# Designing a minibinder against the putative HNH nuclease YajD

The target, putative HNH nuclease YajD from Bacillota: MKIVKAFYKTTRWLKKRERILRRDEYLCQECKRFGKSTTAQTVHHIHPLEDHPEYGYENWNLISLCNPCHGSMHDRTTDELTEIGKRWKERASPPLVENSN

The starting minibinder, 93 residues long: NDEEELERIVERLMREMMFAMQDVFDRMEEEGKFDREAARRIMREYSERFEEVFKRHRPKDPDRLERRLRRRLRNMQDFFEEVLEAIEEESNQ

Predicted structure:
Amino acid sequence: MKIVKAFYKTTRWLKKRERILRRDEYLCQECKRFGKSTTAQTVHHIHPLEDHPEYGYENWNLISLCNPCHGSMHDRTTDELTEIGKRWKERASPPLVENSN
Amino acid sequence: NDEEELERIVERLMREMMFAMQDVFDRMEEEGKFDREAARRIMREYSERFEEVFKRHRPKDPDRLERRLRRRLRNMQDFFEEVLEAIEEESNQ
Repeated sequence: MKIVKAFYKTTRWLKKRERILRRDEYLCQECKRFGKSTTAQTVHHIHPLEDHPEYGYENWNLISLCNPCHGSMHDRTTDELTEIGKRWKERASPPLVENSN
Repeated sequence: NDEEELERIVERLMREMMFAMQDVFDRMEEEGKFDREAARRIMREYSERFEEVFKRHRPKDPDRLERRLRRRLRNMQDFFEEVLEAIEEESNQ
């Protein structure tokens, strides 16, 4: 069993997913960048869960996307981030306030 | 420099820990047996390795980088504990 599949079944993830959808007003955040209002269908990990499980529940690492935009984040053949996925990753960083603990 | 080396080493160990935990979860599925102690043994083994890395770094100001890395490690452990609980709850139904 892949750890990633089990993660998506956790109660904490299901609650986090709903919070992110509400934060994003249930709108695709990629479409919003271009002035379009498209209903979101999933919550996407900007830094992939497989590479960064420690970011799995972090608000700054999560965005709501429609299915077409979600499918555009990774190349279907290589599973590598596309240019669109890389741009999101470059903009996503841990909040600076967390470093002051 | 020393800070870049520390971050690179810690991130490599985090990847190794993920692969080791994936192995444990794969065996749990194949055998149909929940073995929380096997997962905790991996987490404990890697916690010891992380502490050795932090000690060898000899940080002059550990509050900035070391604190950030320790928070990432704690979040990774929490991730594994959440997954373990989800799997245990399913096996008890």

The site on the target has a hydrophobic patch formed by Ile3, Phe7, Leu49 and Pro53, with basic Arg12 and acidic Glu54 and Glu58 nearby. The binder meets it with helices 1 and 3. Below, target residues are always marked as such, and all others belong to the binder.

Structures and outcomes are computed, not measured, with each change's effect inferred from a model's assessment of the interface. Each step is made on, and compared with, the working design, meaning the best so far.

## The hydrophobic patch

What does p.Gln22Val + p.Asp78Gln + p.Phe79Trp + p.Val83Trp do?

The variant ranks far lower, and the model cannot place it reliably. In the starting design, Gln22 hydrogen bonds to the backbone of target Met1 and Ile3, Phe79 and Val83 lie against the patch, and Asp78 grazes target Arg12. Valine cannot make those hydrogen bonds and two tryptophans may be too bulky, but the effects cannot be separated.

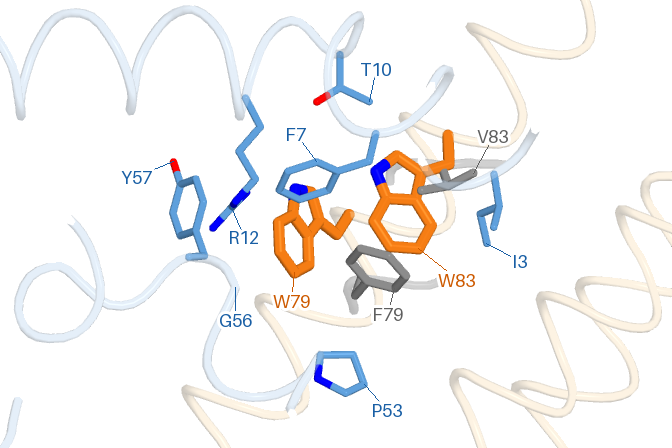
The p.Phe79Trp + p.Val83Trp changes, with old side chains in gray, new ones in orange, and target residues including Ile3, Phe7 and Pro53 in blue. Dashes in these pictures mark polar contacts in a single prediction; the text counts only contacts that most of the models share.

What about p.Phe79Asn alone?

By the model, this binder is far less likely to bind, and its position becomes uncertain. Phe79, on helix 3, touches target Ile3, Phe7, Leu49 and Pro53. A small, polar amide presumably cannot cover this oily surface as the ring does.

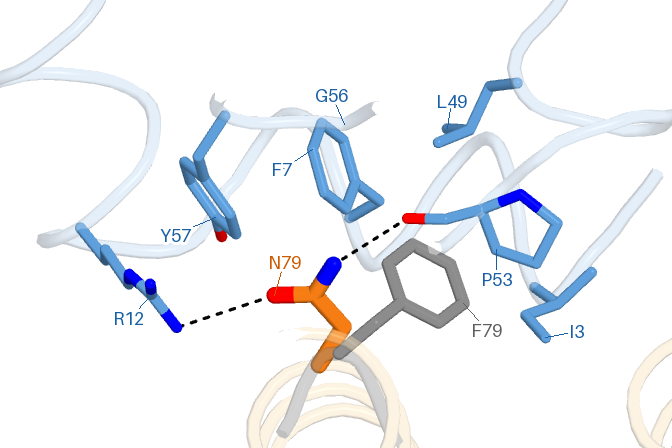
The p.Phe79Asn change with target Ile3, Phe7, Leu49 and Pro53.

How does p.Phe79Tyr fare?

It ranks lower. Tyrosine reaches the same target residues as phenylalanine, and Met18 and Val83 even gain contacts, so the contacts do not explain the drop. One possibility is the cost of burying a hydroxyl among nonpolar neighbors. Phe79 stays.

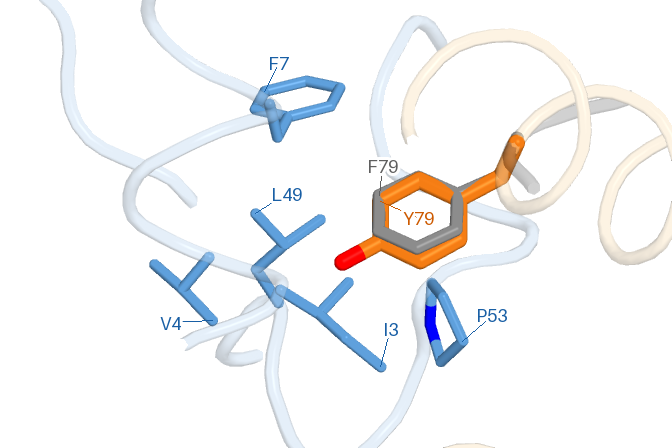
The p.Phe79Tyr change among target Ile3, Val4, Phe7, Leu49 and Pro53.

## The end of helix 3

What follows from p.Ala86Tyr?

The variant ranks higher and becomes the working design. Alanine touches only target Thr10, whereas tyrosine extends across target Ala6, Lys9 and Thr10. The broader coverage seems to outweigh Ile87 losing its contact with target Ala6.

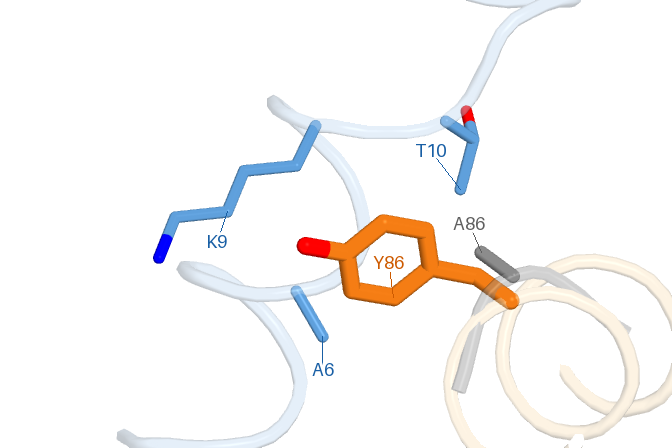
The p.Ala86Tyr change beside target Ala6, Lys9 and Thr10.

## Helix 1 and the acidic edge

Does p.Ile9Ala make a difference?

The rank is about the same, and the change is not kept. Neither side chain at this helix 1 position has lasting contact with the target, which probably explains the indifference.

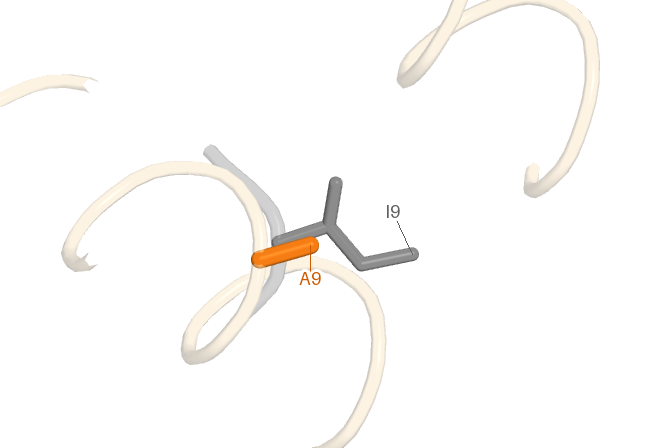
The p.Ile9Ala change, with no target residue near enough to draw.

What happens with p.Met14Glu?

Binding is far less likely, by the model. Met14, on helix 1, rests against target Glu54, and glutamate brings a second negative charge to that spot. Arg72 also loses its salt bridge to target Glu54. Repulsion between the carboxylates is a plausible cause.

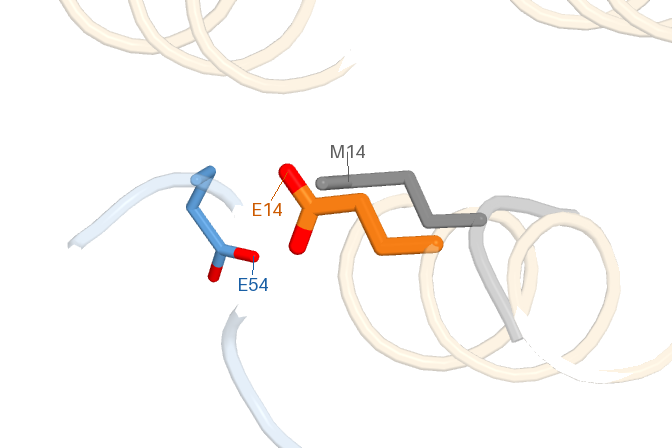
The p.Met14Glu change next to target Glu54.

How does p.Asn75His compare?

It ranks about level, so Asn75 remains on helix 3. Both side chains lie against target Glu54 and hydrogen bond to target Glu58. Histidine, also a hydrogen bond donor, appears to do the same job.

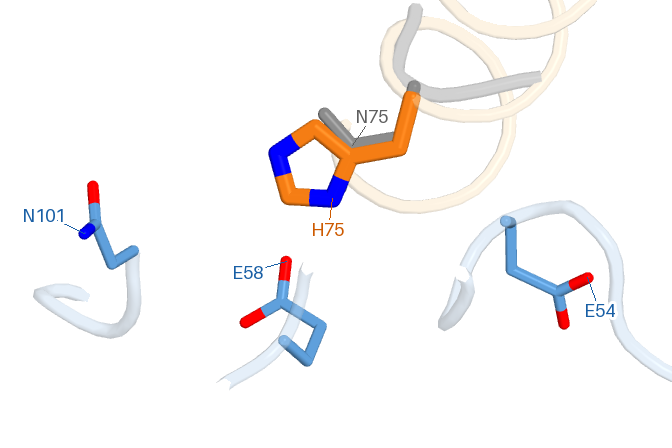
The p.Asn75His change with target Glu54, Glu58 and Asn101.

## Along helix 3

What comes of p.Glu29Leu + p.Arg72Gln + p.Asn75His + p.Glu82Pro?

This combination ranks far lower and yields no dependable binding geometry. In the working design, Arg72 forms a salt bridge with target Glu54 and a hydrogen bond with target Tyr55, Glu82 leans on target Arg12, and Glu29 skims target Lys2. His75 is tolerated alone. Proline, which disrupts a helix's backbone hydrogen bonding, is a natural suspect, though it is not tested separately.

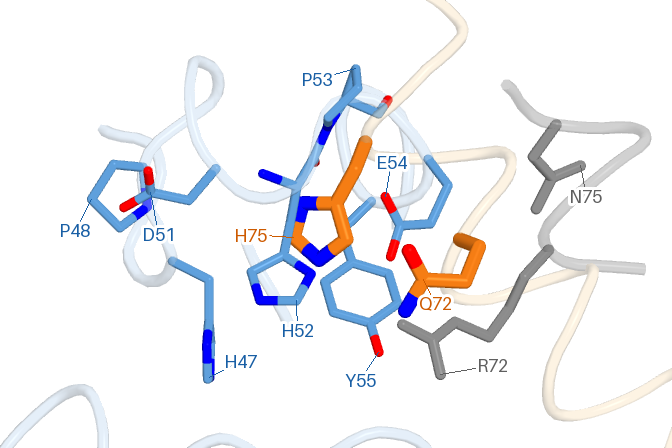
The p.Arg72Gln + p.Asn75His changes, laid onto the earlier design's pose, near target Pro53, Glu54 and Tyr55.

And p.Lys60Pro + p.Arg72Glu + p.Asn75Gly + p.Glu82Asp?

By the model, it is about as likely to bind, and it is set aside. Glu72 replaces the salt bridge to target Glu54 with a like charge, Gly75 gives up the hydrogen bond to target Glu58, and Tyr86 loses some packing. Meanwhile, Asp82 and Asp78 form salt bridges with target Arg12, and Asp82 hydrogen bonds to target Tyr57. Position 60 is in a loop with no steady contact. Gains and losses may cancel.

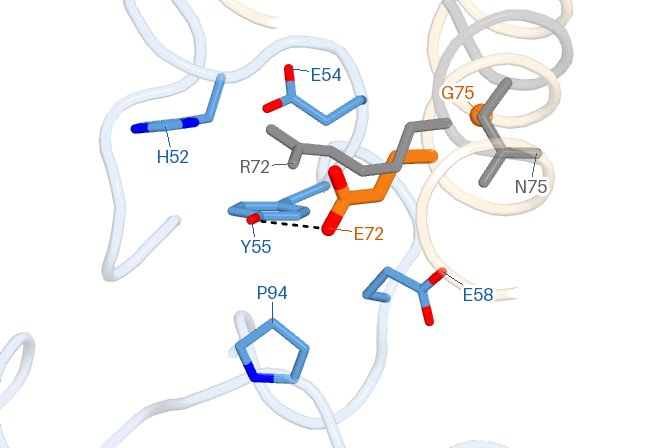
The p.Arg72Glu + p.Asn75Gly changes near target Glu54, Tyr55 and Glu58.

Where does p.Met76Leu land?

Its rank is essentially unchanged, and the working design keeps methionine. Either residue sits against target Pro53, whose nonpolar ring seems equally suited to both of these medium-sized hydrophobic side chains.

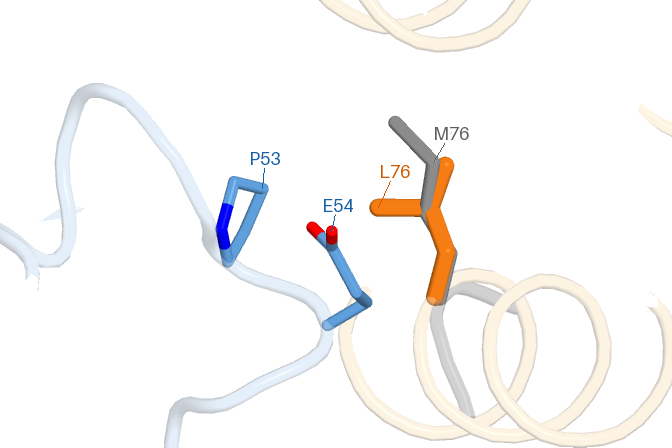
The p.Met76Leu change beside target Pro53 and Glu54.

## Around target Ile3

What is the effect of p.Val10Ile + p.Arg72Glu + p.Val83Ala + p.Glu88Ile?

The variant ranks lower. Ala83 still reaches target Ile3 but no longer target Phe7, and Glu72 lacks arginine's polar bonds to target Glu54 and Tyr55. Gln22 also lets go of target Ile3, while positions 10 and 88 stay out of the interface. A new salt bridge from Asp78 to target Arg12 apparently does not compensate.

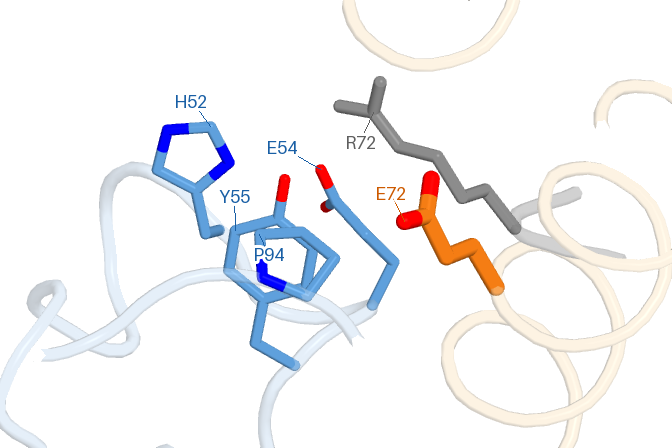
The p.Arg72Glu change with target His52, Glu54, Tyr55 and Pro94.

How does the binder respond to p.Met21Leu + p.Phe25Gly + p.Asp26Ser + p.Arg72Gln?

It is far less likely to bind, by the model. Glycine removes the ring that Phe25 lays against target Ile3, and Gln22 loses its hold there too. Gln72 still touches target Glu54, without a salt bridge. Positions 21 and 26 make little or no contact either way. Lost packing and a glycine-loosened helix 1 could both contribute.

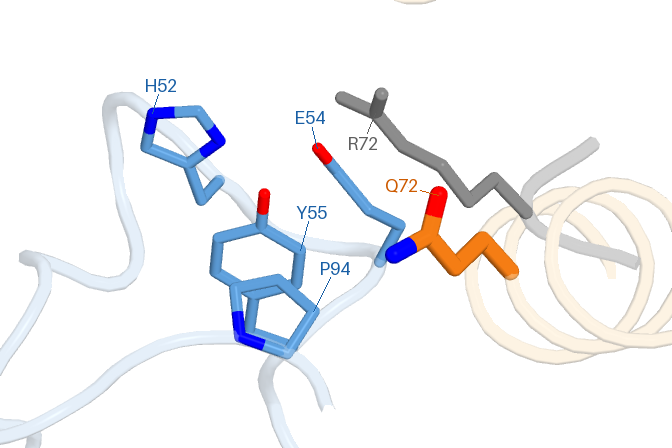
The p.Arg72Gln change near target His52, Glu54, Tyr55 and Pro94.

What about p.Gln22His + p.Phe25Thr + p.Glu29Ile + p.Phe79Ala?

It ranks far lower, with a predicted complex too uncertain to read. Gln22, Phe25 and Phe79 all meet target Ile3 in the working design. Replacing them together, and removing both rings, probably strips away much of the surface that cradles it.

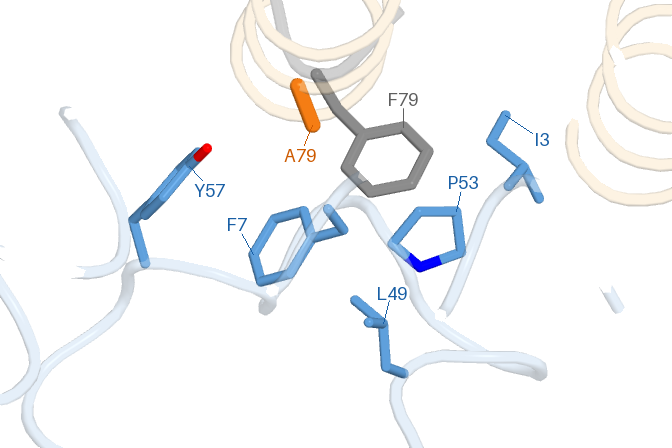
The p.Phe79Ala change with target Ile3, Phe7, Leu49 and Pro53.

How does p.Gln22Arg + p.Phe79Ala + p.Glu82Tyr + p.Val83Ile turn out?

This too ranks far lower, and the model finds no convincing placement. The replaced residues span the patch and target Arg12. Larger side chains at 82 and 83 do not appear to make up for the missing Phe79 ring, although the other changes may do harm of their own.

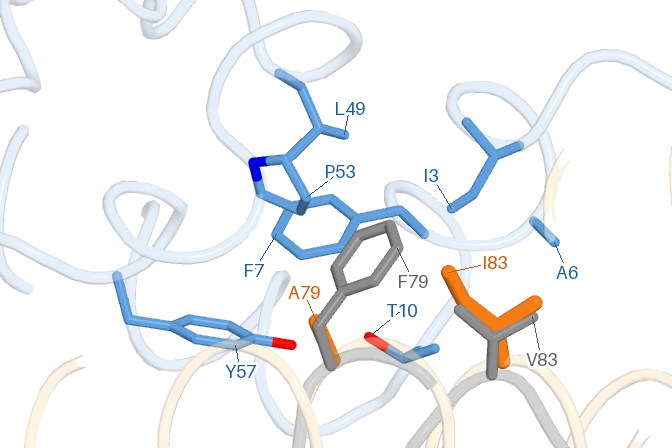
The p.Phe79Ala + p.Val83Ile changes near target Ile3, Ala6, Phe7 and Pro53.

What does p.Phe80Tyr do?

It ranks about the same and is not adopted. Phe80, on helix 3, rests against target Ile3, while tyrosine only brushes target Ile3 and Pro53. Gln22 loses its backbone hydrogen bond and Tyr86 leaves target Thr10, but Met18 and Met76 gain contacts along the target loop around Pro53, which may offset this.

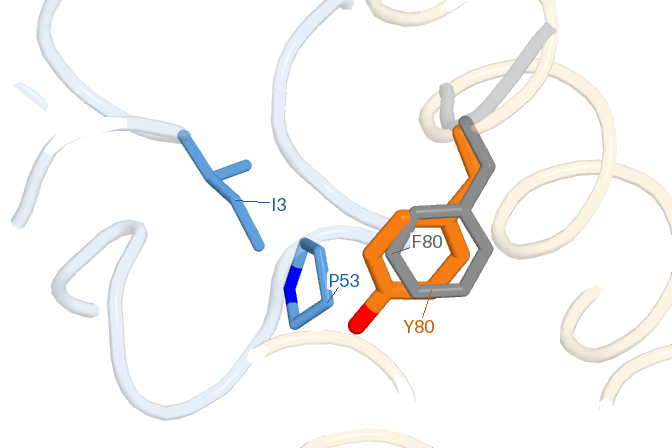
The p.Phe80Tyr change beside target Ile3 and Pro53.

## The charged flanks

What results from p.Arg72Glu + p.Met76Leu + p.Asp78Glu + p.Glu82Asp?

By the model, the variant is more likely to bind, and all four changes join Tyr86 in the working design. Where Asp78 hardly reaches target Arg12, the longer Glu78 forms a salt bridge. Asp82 also pairs with that arginine, touches target Thr10 and hydrogen bonds to target Tyr57. Leu76 keeps the contact with target Pro53, and Glu72 lies against target Glu54 and Tyr55 despite the like charge.

The acidic pair around target Arg12 is a plausible source of the gain, but no variant isolates it. Similar bridges bring no net benefit in the earlier step containing Gly75, so the surrounding contacts probably matter too.

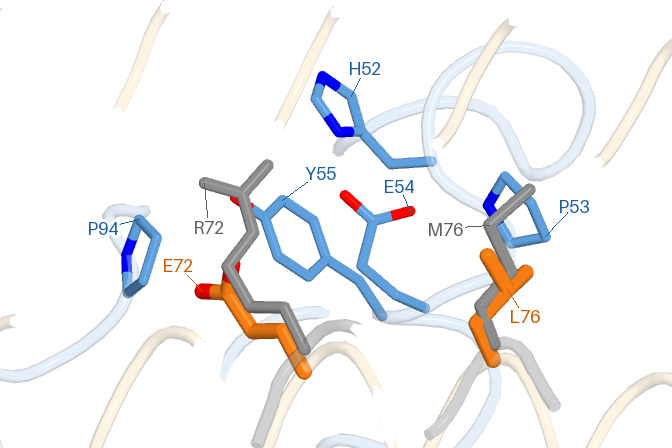
The p.Arg72Glu + p.Met76Leu changes near target Pro53, Glu54 and Tyr55.

How does p.Met14Ile fare?

The rank hardly moves, and Met14 stays. Isoleucine keeps the contact with target Glu54 and adds target Pro53. Taken with the glutamate result, this suggests that charge matters more here than exact shape.

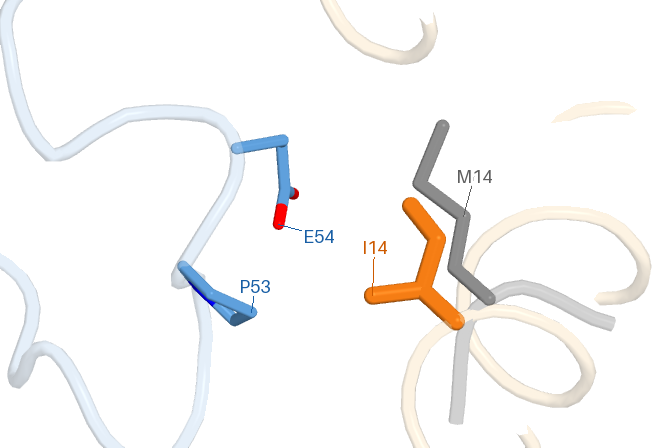
The p.Met14Ile change with target Pro53 and Glu54.

## The rim of the patch and the target's tail

What happens with p.Phe80Val?

The design ranks lower. Valine loses the contact that Phe80 makes with target Ile3 and finds no steady replacement. Since tyrosine is tolerated with only light contact, a large ring may matter partly for the binder's own packing.

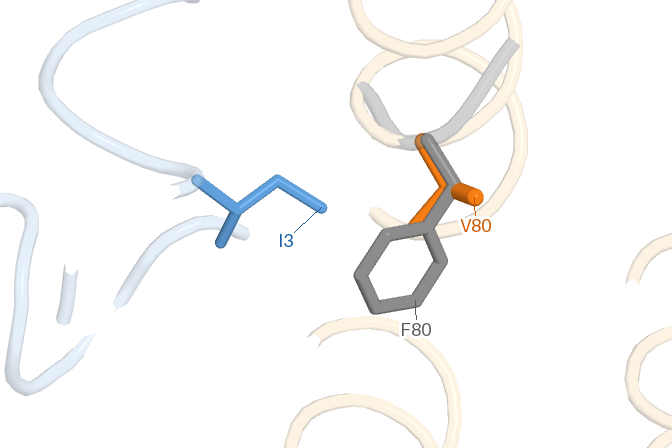
The p.Phe80Val change near target Ile3.

Does p.Arg64Asn alter anything?

By the model, binding is about equally likely, so Arg64 is retained. This helix 3 arginine forms a salt bridge with target Glu98, whereas asparagine touches target Val97 and hydrogen bonds to its backbone. One polar contact seems to substitute for another.

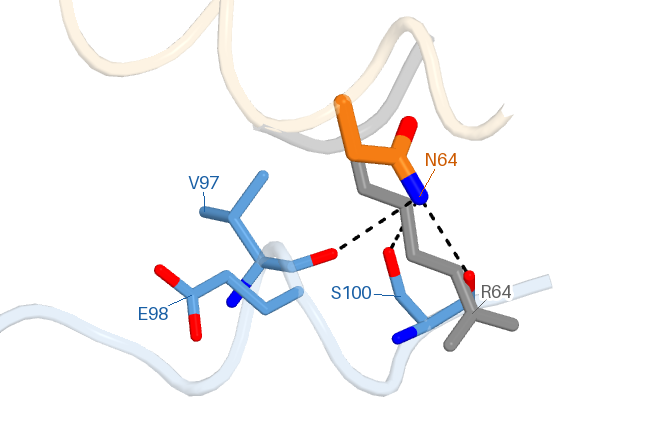
The p.Arg64Asn change beside target Val97, Glu98 and Ser100.

## The whole interface

The best design carries p.Arg72Glu + p.Met76Leu + p.Asp78Glu + p.Glu82Asp + p.Ala86Tyr and ranks far higher than the start, with a confidently predicted interface.

Its sequence: NDEEELERIVERLMREMMFAMQDVFDRMEEEGKFDREAARRIMREYSERFEEVFKRHRPKDPDRLERRLRRELRNLQEFFEDVLEYIEEESNQ

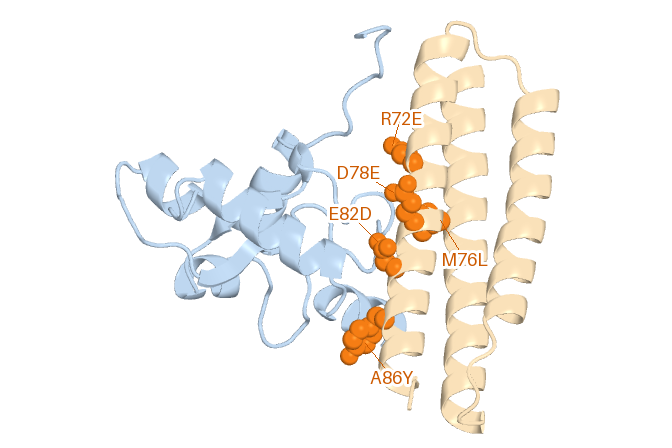
The final complex, with the target in pale blue, the binder in pale orange, and side chains that differ from the start as orange spheres.

The predictions favor a hydrophobic center built on Phe79, which covers target Ile3, Phe7, Leu49 and Pro53. Even tyrosine ranks lower there. An aromatic ring is preferred to valine at 80, and methionine or leucine serves at 76. Met18, Phe25 and Val83 surround target Ile3, and Gln22 hydrogen bonds to its backbone, though none of these is tested alone.

Around that center, the predictions favor tyrosine over alanine at 86, against target Ala6 and Lys9. They also favor, as part of a combined change, acidic side chains at 78 and 82 facing target Arg12. Position 75 accepts asparagine or histidine as a donor to target Glu58, and position 14 accepts methionine or isoleucine beside target Glu54.

The clearest things to avoid are replacing Phe79, shrinking Phe80 and putting glutamate at 14. The charge warning is local, since the best design has Glu72 near the same target Glu54. Proline at 82 and glycine at 25 are also suspect, although each appears only alongside other changes.